Sequence changes in an antibody Fv against a UPF0033 domain-containing protein

Target, a UPF0033 domain-containing protein: MEDYEITETLDVTGQNCPMPVVKTKQAVDELDAGAVLEVLATDPGSVSDLGGWAETTDGVELLDQDADEADGRYTHYVRKTE

Starting Fv, with its heavy and light chains each numbered sequentially: VH: QVQLVQSGAEVKKPGSSVKVSCKASGGSIRRFSISWVRQAPGQGLEWMGWIGRSGGVTNYAQKFQGRVIITADESSNTAYMELNSLKSEDTAVYYCAKVKVIRDVESDSYRLDGLKIWGQGTMVTVSS VL: DIVLTQTPLSLPVSLGDQASISCRSSQSLLDSNGENFLHWYLQKPGQSPKLLIYKVSNRASGVPDRFSGSGSGTDFTLKISRVEAEDLGVYFCSQDGHSGSSTFGAGTKLELK

Modelled complex:
Amino acid sequence: MEDYEITETLDVTGQNCPMPVVKTKQAVDELDAGAVLEVLATDPGSVSDLGGWAETTDGVELLDQDADEADGRYTHYVRKTE
Amino acid sequence: QVQLVQSGAEVKKPGSSVKVSCKASGGSIRRFSISWVRQAPGQGLEWMGWIGRSGGVTNYAQKFQGRVIITADESSNTAYMELNSLKSEDTAVYYCAKVKVIRDVESDSYRLDGLKIWGQGTMVTVSS
Amino acid sequence: DIVLTQTPLSLPVSLGDQASISCRSSQSLLDSNGENFLHWYLQKPGQSPKLLIYKVSNRASGVPDRFSGSGSGTDFTLKISRVEAEDLGVYFCSQDGHSGSSTFGAGTKLELK
Repeated sequence: MEDYEITETLDVTGQNCPMPVVKTKQAVDELDAGAVLEVLATDPGSVSDLGGWAETTDGVELLDQDADEADGRYTHYVRKTE
Repeated sequence: QVQLVQSGAEVKKPGSSVKVSCKASGGSIRRFSISWVRQAPGQGLEWMGWIGRSGGVTNYAQKFQGRVIITADESSNTAYMELNSLKSEDTAVYYCAKVKVIRDVESDSYRLDGLKIWGQGTMVTVSS
Repeated sequence: DIVLTQTPLSLPVSLGDQASISCRSSQSLLDSNGENFLHWYLQKPGQSPKLLIYKVSNRASGVPDRFSGSGSGTDFTLKISRVEAEDLGVYFCSQDGHSGSSTFGAGTKLELK
């Protein structure tokens, strides 16, 4: 798949909208440019929320999303670009 | 292919300090965390602490709290472990290792995802 | 504090034997996601430790499939299906999922009979 190294993991499992997005933004702001944050969530709404947030936010890039709907597990990969 | 190369062996007197360096190549220390582990001769492994990437967070083992300082210098791509007030029981090989830190929002705590790449070790001998 | 107890402390084998090493935790390592942050390392004489298995059953890169891990909660096992000479050394289990701290077992020395 894409060849990137995960800098840190943020576990927002058990958190519901809007907390996954809020916590992801906070964590990304604390990282250096080029860092990749892996975000672990259980709220299915995190898929559209993080997707929309990344699309409309300068300085971040959504690299991938992995949805396991059967287990209610969602993984998001976000790069800080600036 | 991150590699970690540590500073050379040191002989120290009781009461002094040592600062061991851990230089990264093949990757930037801005993008991973460093954990420090030591091993006394003929003994097992003992965790000392780690430094994360988010906000420069450090976490130290209680045994070393107040004596250990773990830092990272991003411009030289080098992490450091300083151990103060040395005693003879601090004689050990000191290792740095690359680790991924997992921040758990619900519990406001951290987990580590295994020590994947290790430095070669630095022998520190404390004797009079 | 979490204590990891490894058994046996010394495991003499012949090459080609199956080997099994136990790691028991004083507290459950099962987190809210159903994961256990329990890892296995091999330290060969004169070398740095090397990660073999992370989070119970996942083999690290380059680790042969003769190594396998299992367990949950408090009881964990590392198995080697056919011991080779390169497998000799000291095996450590560790936990990394409690309060951001790490704990290591005392080690199990895998050695020739």

All structures and binding effects described here are computed estimates that await experimental confirmation.

Step 1. Changed: R to S at heavy position 31 and S to R at heavy position 54. Predicted affinity for the target: greatly worsened. In the starting design, heavy R31 hydrogen-bonds to target T7, A33 and G34, and heavy S54 to target E8 and E30. The variant cannot be placed reliably on the target, so its contacts cannot show which change is responsible. Both are discarded.

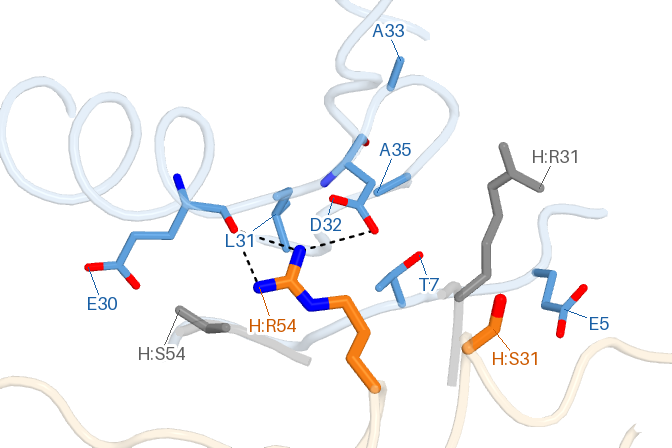
R to S at heavy position 31 and S to R at heavy position 54, with old side chains gray, new ones orange and target residues, including T7, E30 and A33, blue. Throughout, dashed lines are the polar contacts of just the one model drawn; a bond that most other predictions lack is treated as absent in the text.

Step 2. R to H at heavy position 53, D to N at heavy position 104 and N to F at light position 33 versus the best design so far: stronger predicted binding. Heavy N104 replaces a like-charge pairing with target D11 by a hydrogen bond. Light F33 gives up the asparagine's bond to target D11 but lies against target T13, L40 and R73, while heavy H53 still engages target T7 and E8. Charge relief and aromatic packing plausibly outweigh the hydrogen bonds lost at heavy S54, although no change is isolated. All three are kept.

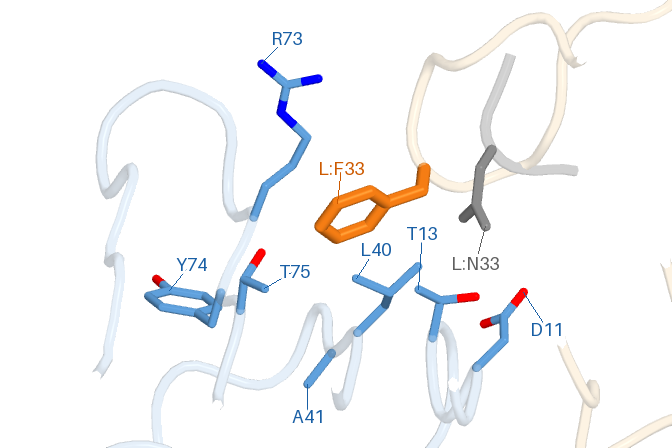
N to F at light position 33, with target D11, T13, L40 and R73.

Step 3. Here K to Q at heavy position 100 with V to K at heavy position 105 sharply lowers predicted binding. Heavy K100 forms a salt bridge with target E38, and heavy V105 nestles among target L10, V12, Q15 and K23. The variant docks differently, with heavy Q100 against target L40 and heavy K105 only grazing target T7 and E8. Losing the charge pair, adding charge at a largely nonpolar site, or both may dislodge CDR-H3. Neither change is kept.

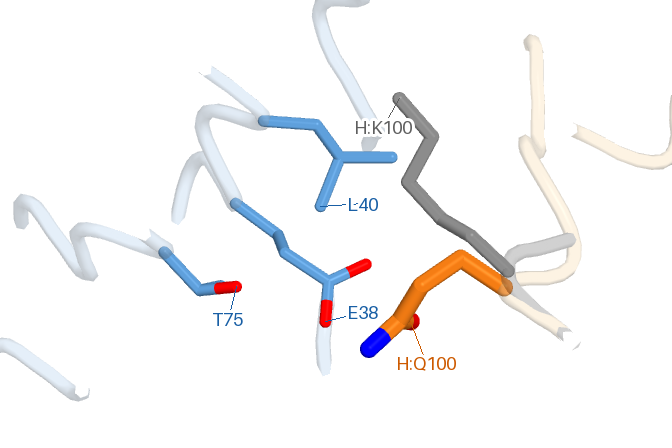
K to Q at heavy position 100, with the old binder laid onto the new pose beside target E38, L40 and T75.

Step 4. If R to N at heavy position 31 and K to M at heavy position 100 are introduced, the predicted verdict for binding is severe impairment. No dependable binding mode emerges. Methionine cannot reproduce the lysine's salt bridge to target E38, and asparagine may be too short to reach the backbone of target A33. Either loss could contribute, and the step 2 design stands.

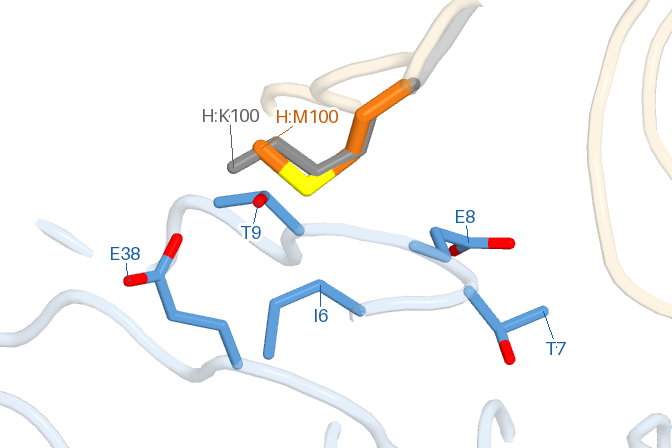
K to M at heavy position 100, with target I6, T9 and E38.

Step 5. Modeling suggests that, upon S to Q at heavy position 54, R to D at heavy position 103 and F to L at light position 33, the binder loses much of its affinity. Heavy D103 keeps the main-chain bonds to target T9 and D11 but turns a salt bridge with target E8 into a likely repulsion. Light L33 retains only target T13, and the pose shifts. New bonds from heavy Q54 to the backbone of target E30 and D32 apparently cannot compensate, and the set is dropped.

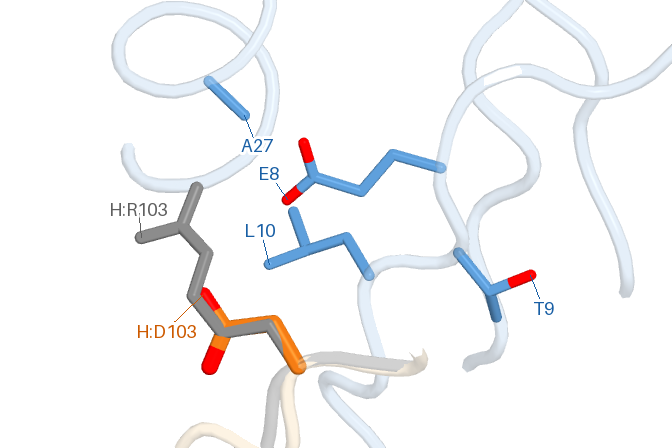
R to D at heavy position 103, with target E8, T9 and L10.

Step 6. Changed: K to D at heavy position 100, V to I at heavy position 105 and S to Q at light position 32. Predicted affinity: greatly worsened. The complex is too uncertain for new contacts to be read. Aspartate would face target E38 with a like charge, isoleucine might crowd the valine's site, and glutamine might forfeit the serine's hydrogen bond to target T13. None is carried forward.

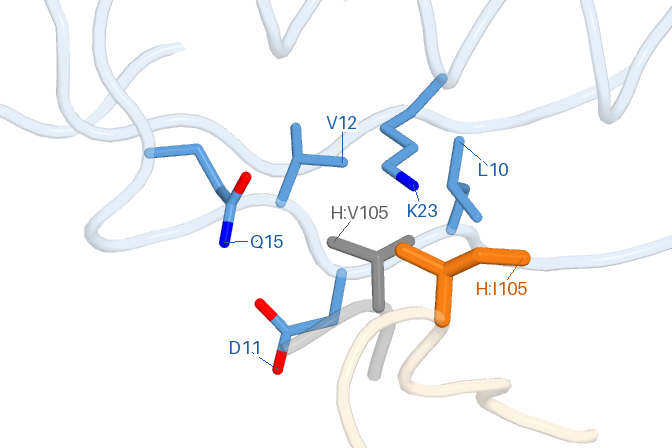
V to I at heavy position 105, with target L10, V12, Q15 and K23.

Step 7. H to I at heavy position 53 and F to M at light position 33 versus the best design so far: much weaker predicted binding. Heavy I53 still touches target T7 but lacks the histidine's hydrogen bond to target E8. Light M33 rests on target D11 instead of T13 and L40, and heavy R31 and R103 each lose a contact too. The damage could stem from either site, and both changes are rejected.

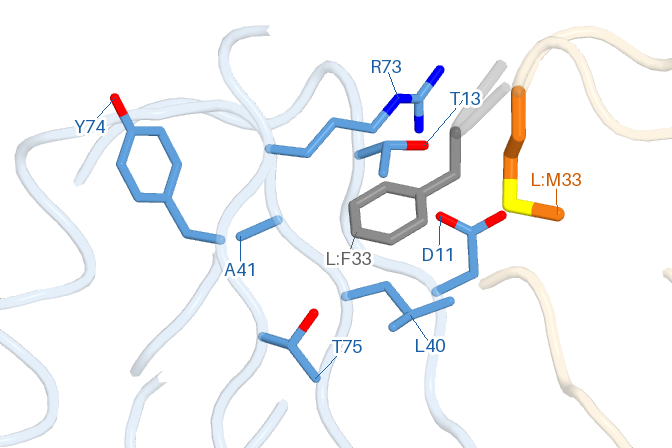
F to M at light position 33, with target D11, T13, L40 and R73.

Step 8. Here V to Q at heavy position 101 raises predicted binding. Both residues pair their backbone with that of target T9, but glutamine also lies against target E8. A longer polar side chain probably suits this acidic stretch of strand, even though heavy R103 loses its salt bridge to target E8. The change is kept.

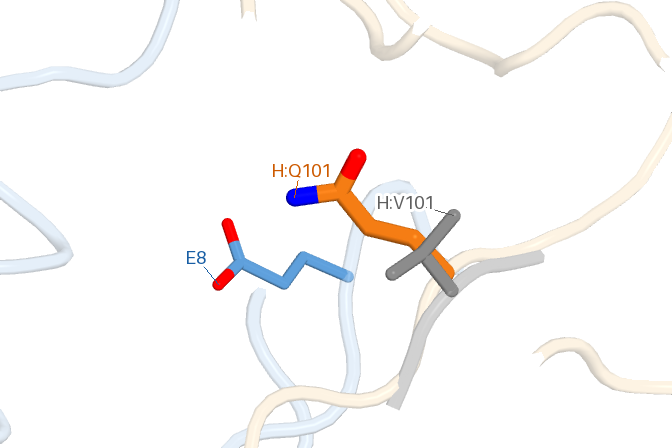
V to Q at heavy position 101, with target E8.

Step 9. If R to H at heavy position 103 and E to S at heavy position 106 are introduced, the predicted verdict is improvement. Heavy H103 preserves the backbone bonds to target T9 and D11 and the contact with target L10. Heavy S106 hydrogen-bonds to target Q15, which the glutamate only brushed. That bond and the removal of an acid near an acidic target may explain the gain, but the two changes are not separated. Both are kept.

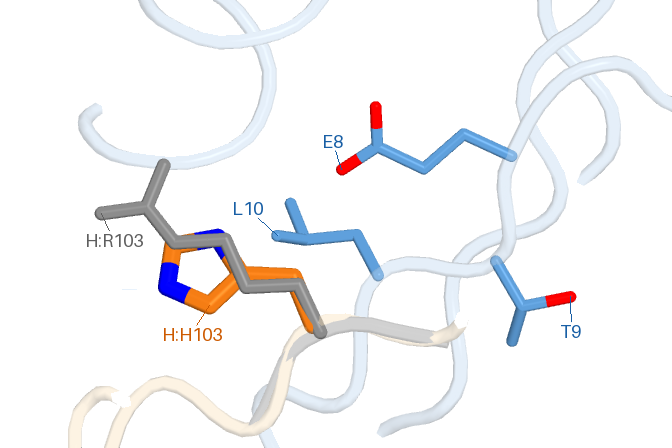
R to H at heavy position 103, with target E8, T9 and L10.

Step 10. Modeling suggests that, upon K to N at heavy position 98, the binder roughly retains its affinity. The salt bridge with target E5 disappears, and asparagine finds no lasting partner. This charge pair with a target loop therefore seems to contribute little. The step 9 design remains the best so far.

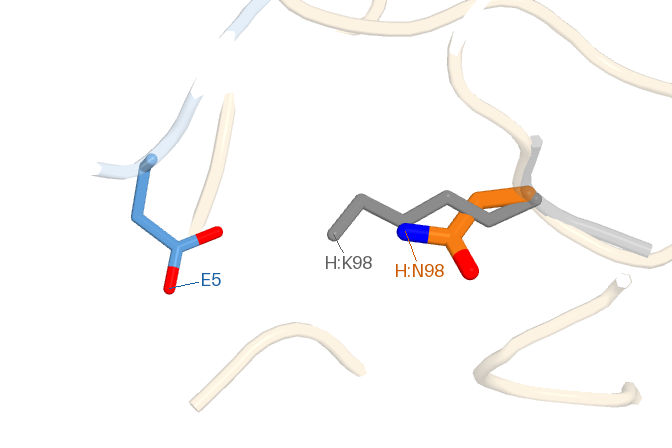
K to N at heavy position 98, with target E5.

Step 11. Changed: F to M at heavy position 32. Predicted affinity: worsened. The phenylalanine scarcely reaches target E5 and the methionine makes no stable contact, so direct interactions do not explain the result. The ring may support neighboring residues, since heavy R31 loses a salt bridge with target D32 and heavy K100 loses contact with target E8. Phenylalanine stays.

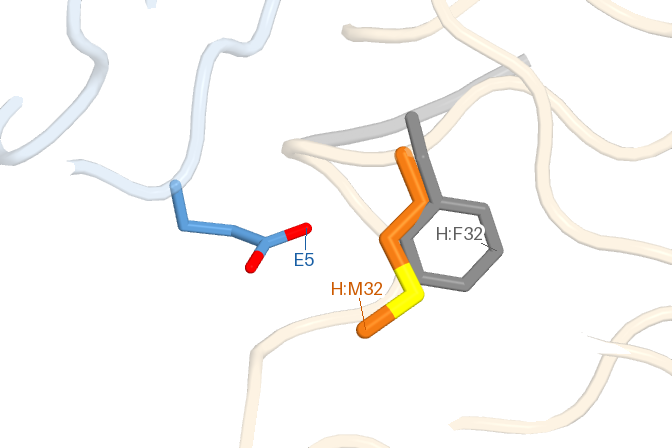
F to M at heavy position 32, with target E5.

Step 12. K to Q at heavy position 98, V to A at heavy position 105 and F to M at light position 33 versus the best design so far: weaker predicted binding. Heavy A105 keeps its backbone bond to target D11 but no longer reaches target L10, V12 or Q15. Light M33 loses target L40, and heavy Q98 loses target E5. Given step 10, reduced packing is a likelier cause than the missing salt bridge. The set is discarded.

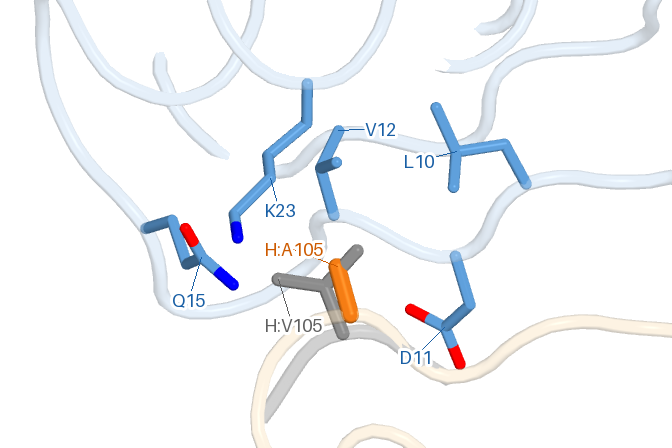
V to A at heavy position 105, with target L10, V12, Q15 and K23.

Step 13. Here H to T at heavy position 53, Q to N at heavy position 101 and F to I at light position 33 greatly lower predicted binding. The variant has no well-defined placement. Each new side chain is smaller, which may loosen the heavy chain's hold on target E8 and the light chain's on target T13, L40 and R73. None is retained.

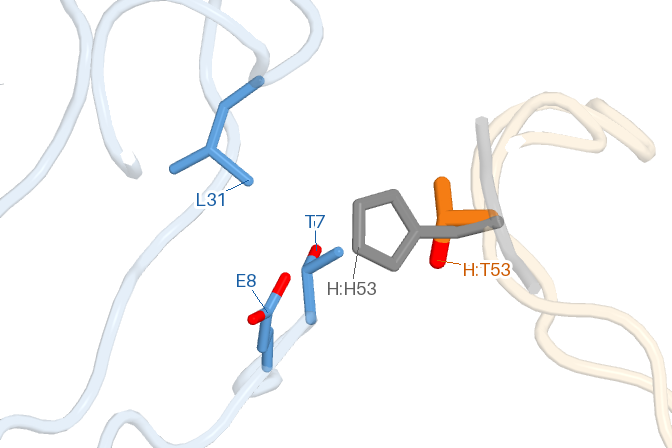
H to T at heavy position 53, with the variant laid onto the earlier design's pose beside target T7, E8 and L31.

Step 14. If V to G at heavy position 105, S to R at heavy position 106 and S to T at light position 32 are introduced, the predicted verdict is impairment. Glycine bonds through its backbone to target D11 and K23 but supplies none of the valine's packing. Light T32 loses the bond to target T13, and heavy N104 disengages from target D11. Heavy R106 bonds to the backbone of target T13 and heavy D108 pairs with target K23, but these polar gains seem insufficient. The changes are dropped.

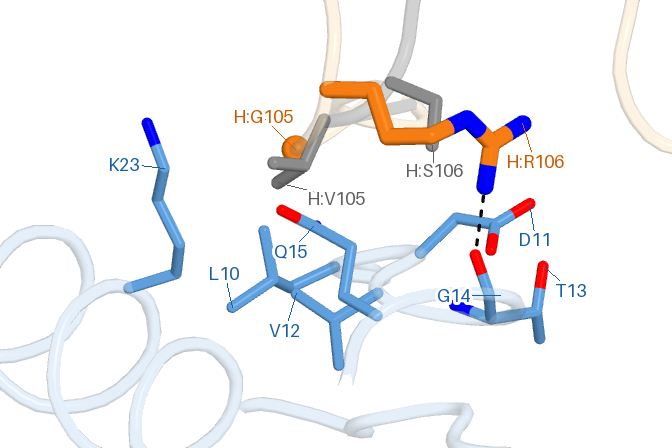
V to G at heavy position 105 and S to R at heavy position 106, with target L10, V12, T13, Q15 and K23.

Step 15. Modeling suggests that, upon H to R at heavy position 103 and N to F at heavy position 104, the binder suffers a large loss of affinity. No trustworthy complex is obtained. Because earlier designs accommodate heavy R103, suspicion falls on phenylalanine, which would replace a hydrogen bond to target D11 with a bulky nonpolar ring beside the carboxylate. Neither change is adopted.

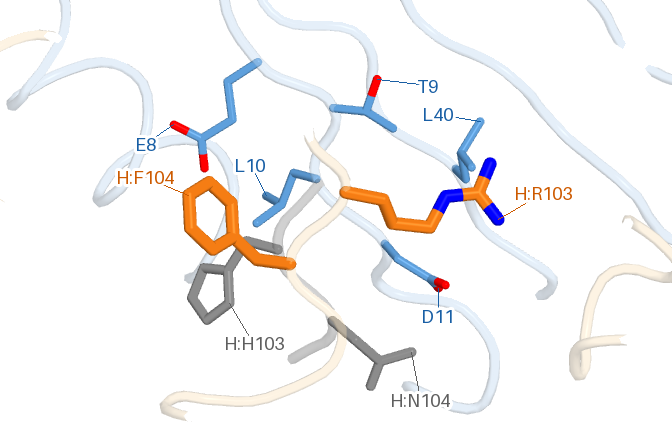
H to R at heavy position 103 and N to F at heavy position 104, with the variant laid onto the earlier design's pose beside target E8, L10 and D11.

Step 16. Changed: R to N at heavy position 31. Predicted affinity: worsened. Arginine forms a salt bridge with target D32, hydrogen-bonds to target T7 and A33, and lies along target G34 and A35. Asparagine makes only glancing contact, suggesting that this target loop calls for arginine's reach and charge. Arginine stays.

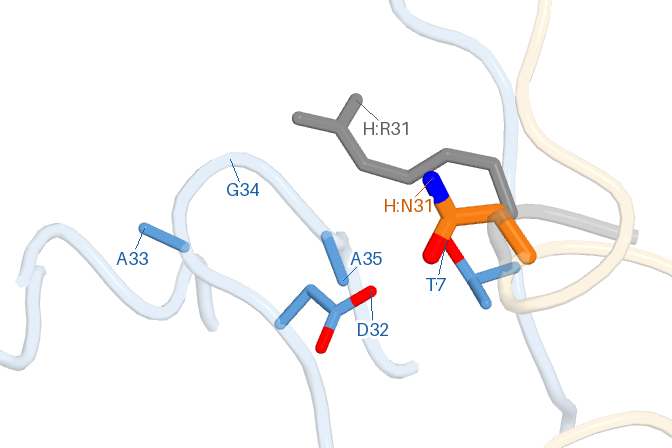
R to N at heavy position 31, with target T7 and D32 to A35.

Step 17. R to Y at heavy position 30 and F to M at light position 33 versus the best design so far: about equivalent predicted binding. Heavy Y30 touches target D32 without the former salt bridge, and light M33 keeps target T13 but loses L40 and R73. The contacts do not clearly explain this tolerance. It hints that the heavy-chain changes matter more than methionine in steps 7 and 12, unless tyrosine compensates here. Neither change is kept.

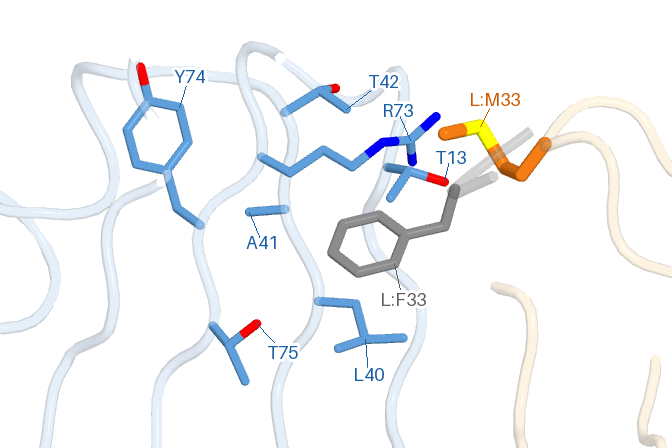
F to M at light position 33, with target T13, L40 and R73.

The best design overall comes from step 9 and is predicted to bind far better than the start. It carries heavy H53, Q101, H103, N104 and S106, together with light F33.

Final Fv: VH: QVQLVQSGAEVKKPGSSVKVSCKASGGSIRRFSISWVRQAPGQGLEWMGWIGHSGGVTNYAQKFQGRVIITADESSNTAYMELNSLKSEDTAVYYCAKVKQIHNVSSDSYRLDGLKIWGQGTMVTVSS VL: DIVLTQTPLSLPVSLGDQASISCRSSQSLLDSFGENFLHWYLQKPGQSPKLLIYKVSNRASGVPDRFSGSGSGTDFTLKISRVEAEDLGVYFCSQDGHSGSSTFGAGTKLELK

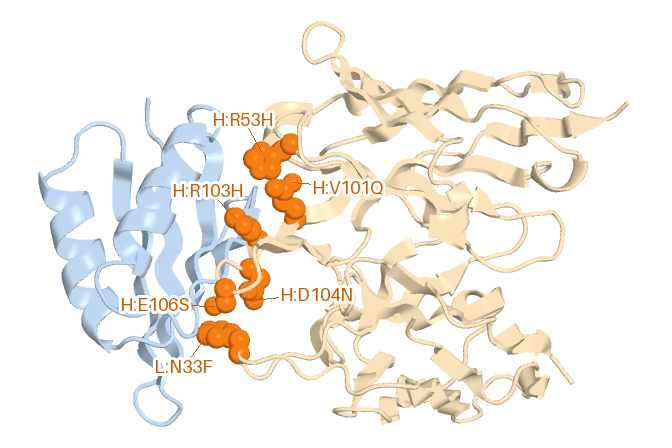
The whole final complex, with the target pale blue, the binder pale orange and side chains that differ from the start as orange spheres.

Against this target, the predictions favor a CDR-H3 whose backbone at heavy positions 101, 103 and 105 pairs with the target strand at T9 and D11. Along that loop they favor heavy K100 opposite target E38, valine at heavy 105 to fill the site around target L10 and V12, and polar residues such as heavy Q101, N104 and S106 beside target E8, D11 and Q15. Heavy 103 accommodates histidine or arginine. On the flanks they favor a long, positive heavy R31, an aromatic heavy F32 and a hydrogen-bonding residue at heavy 53. Phenylalanine at light 33 covers target T13, L40 and R73, although methionine is tolerated in one combination, and the salt bridges at heavy 30 and 98 appear dispensable.

The predictions disfavor acids at heavy 100, 103 or 104, a bulky nonpolar residue at heavy 104, and a smaller or charged one at heavy 105. Only the conclusions for heavy 31, 32, 98 and 101 rest on single changes; the others are inferred from combinations.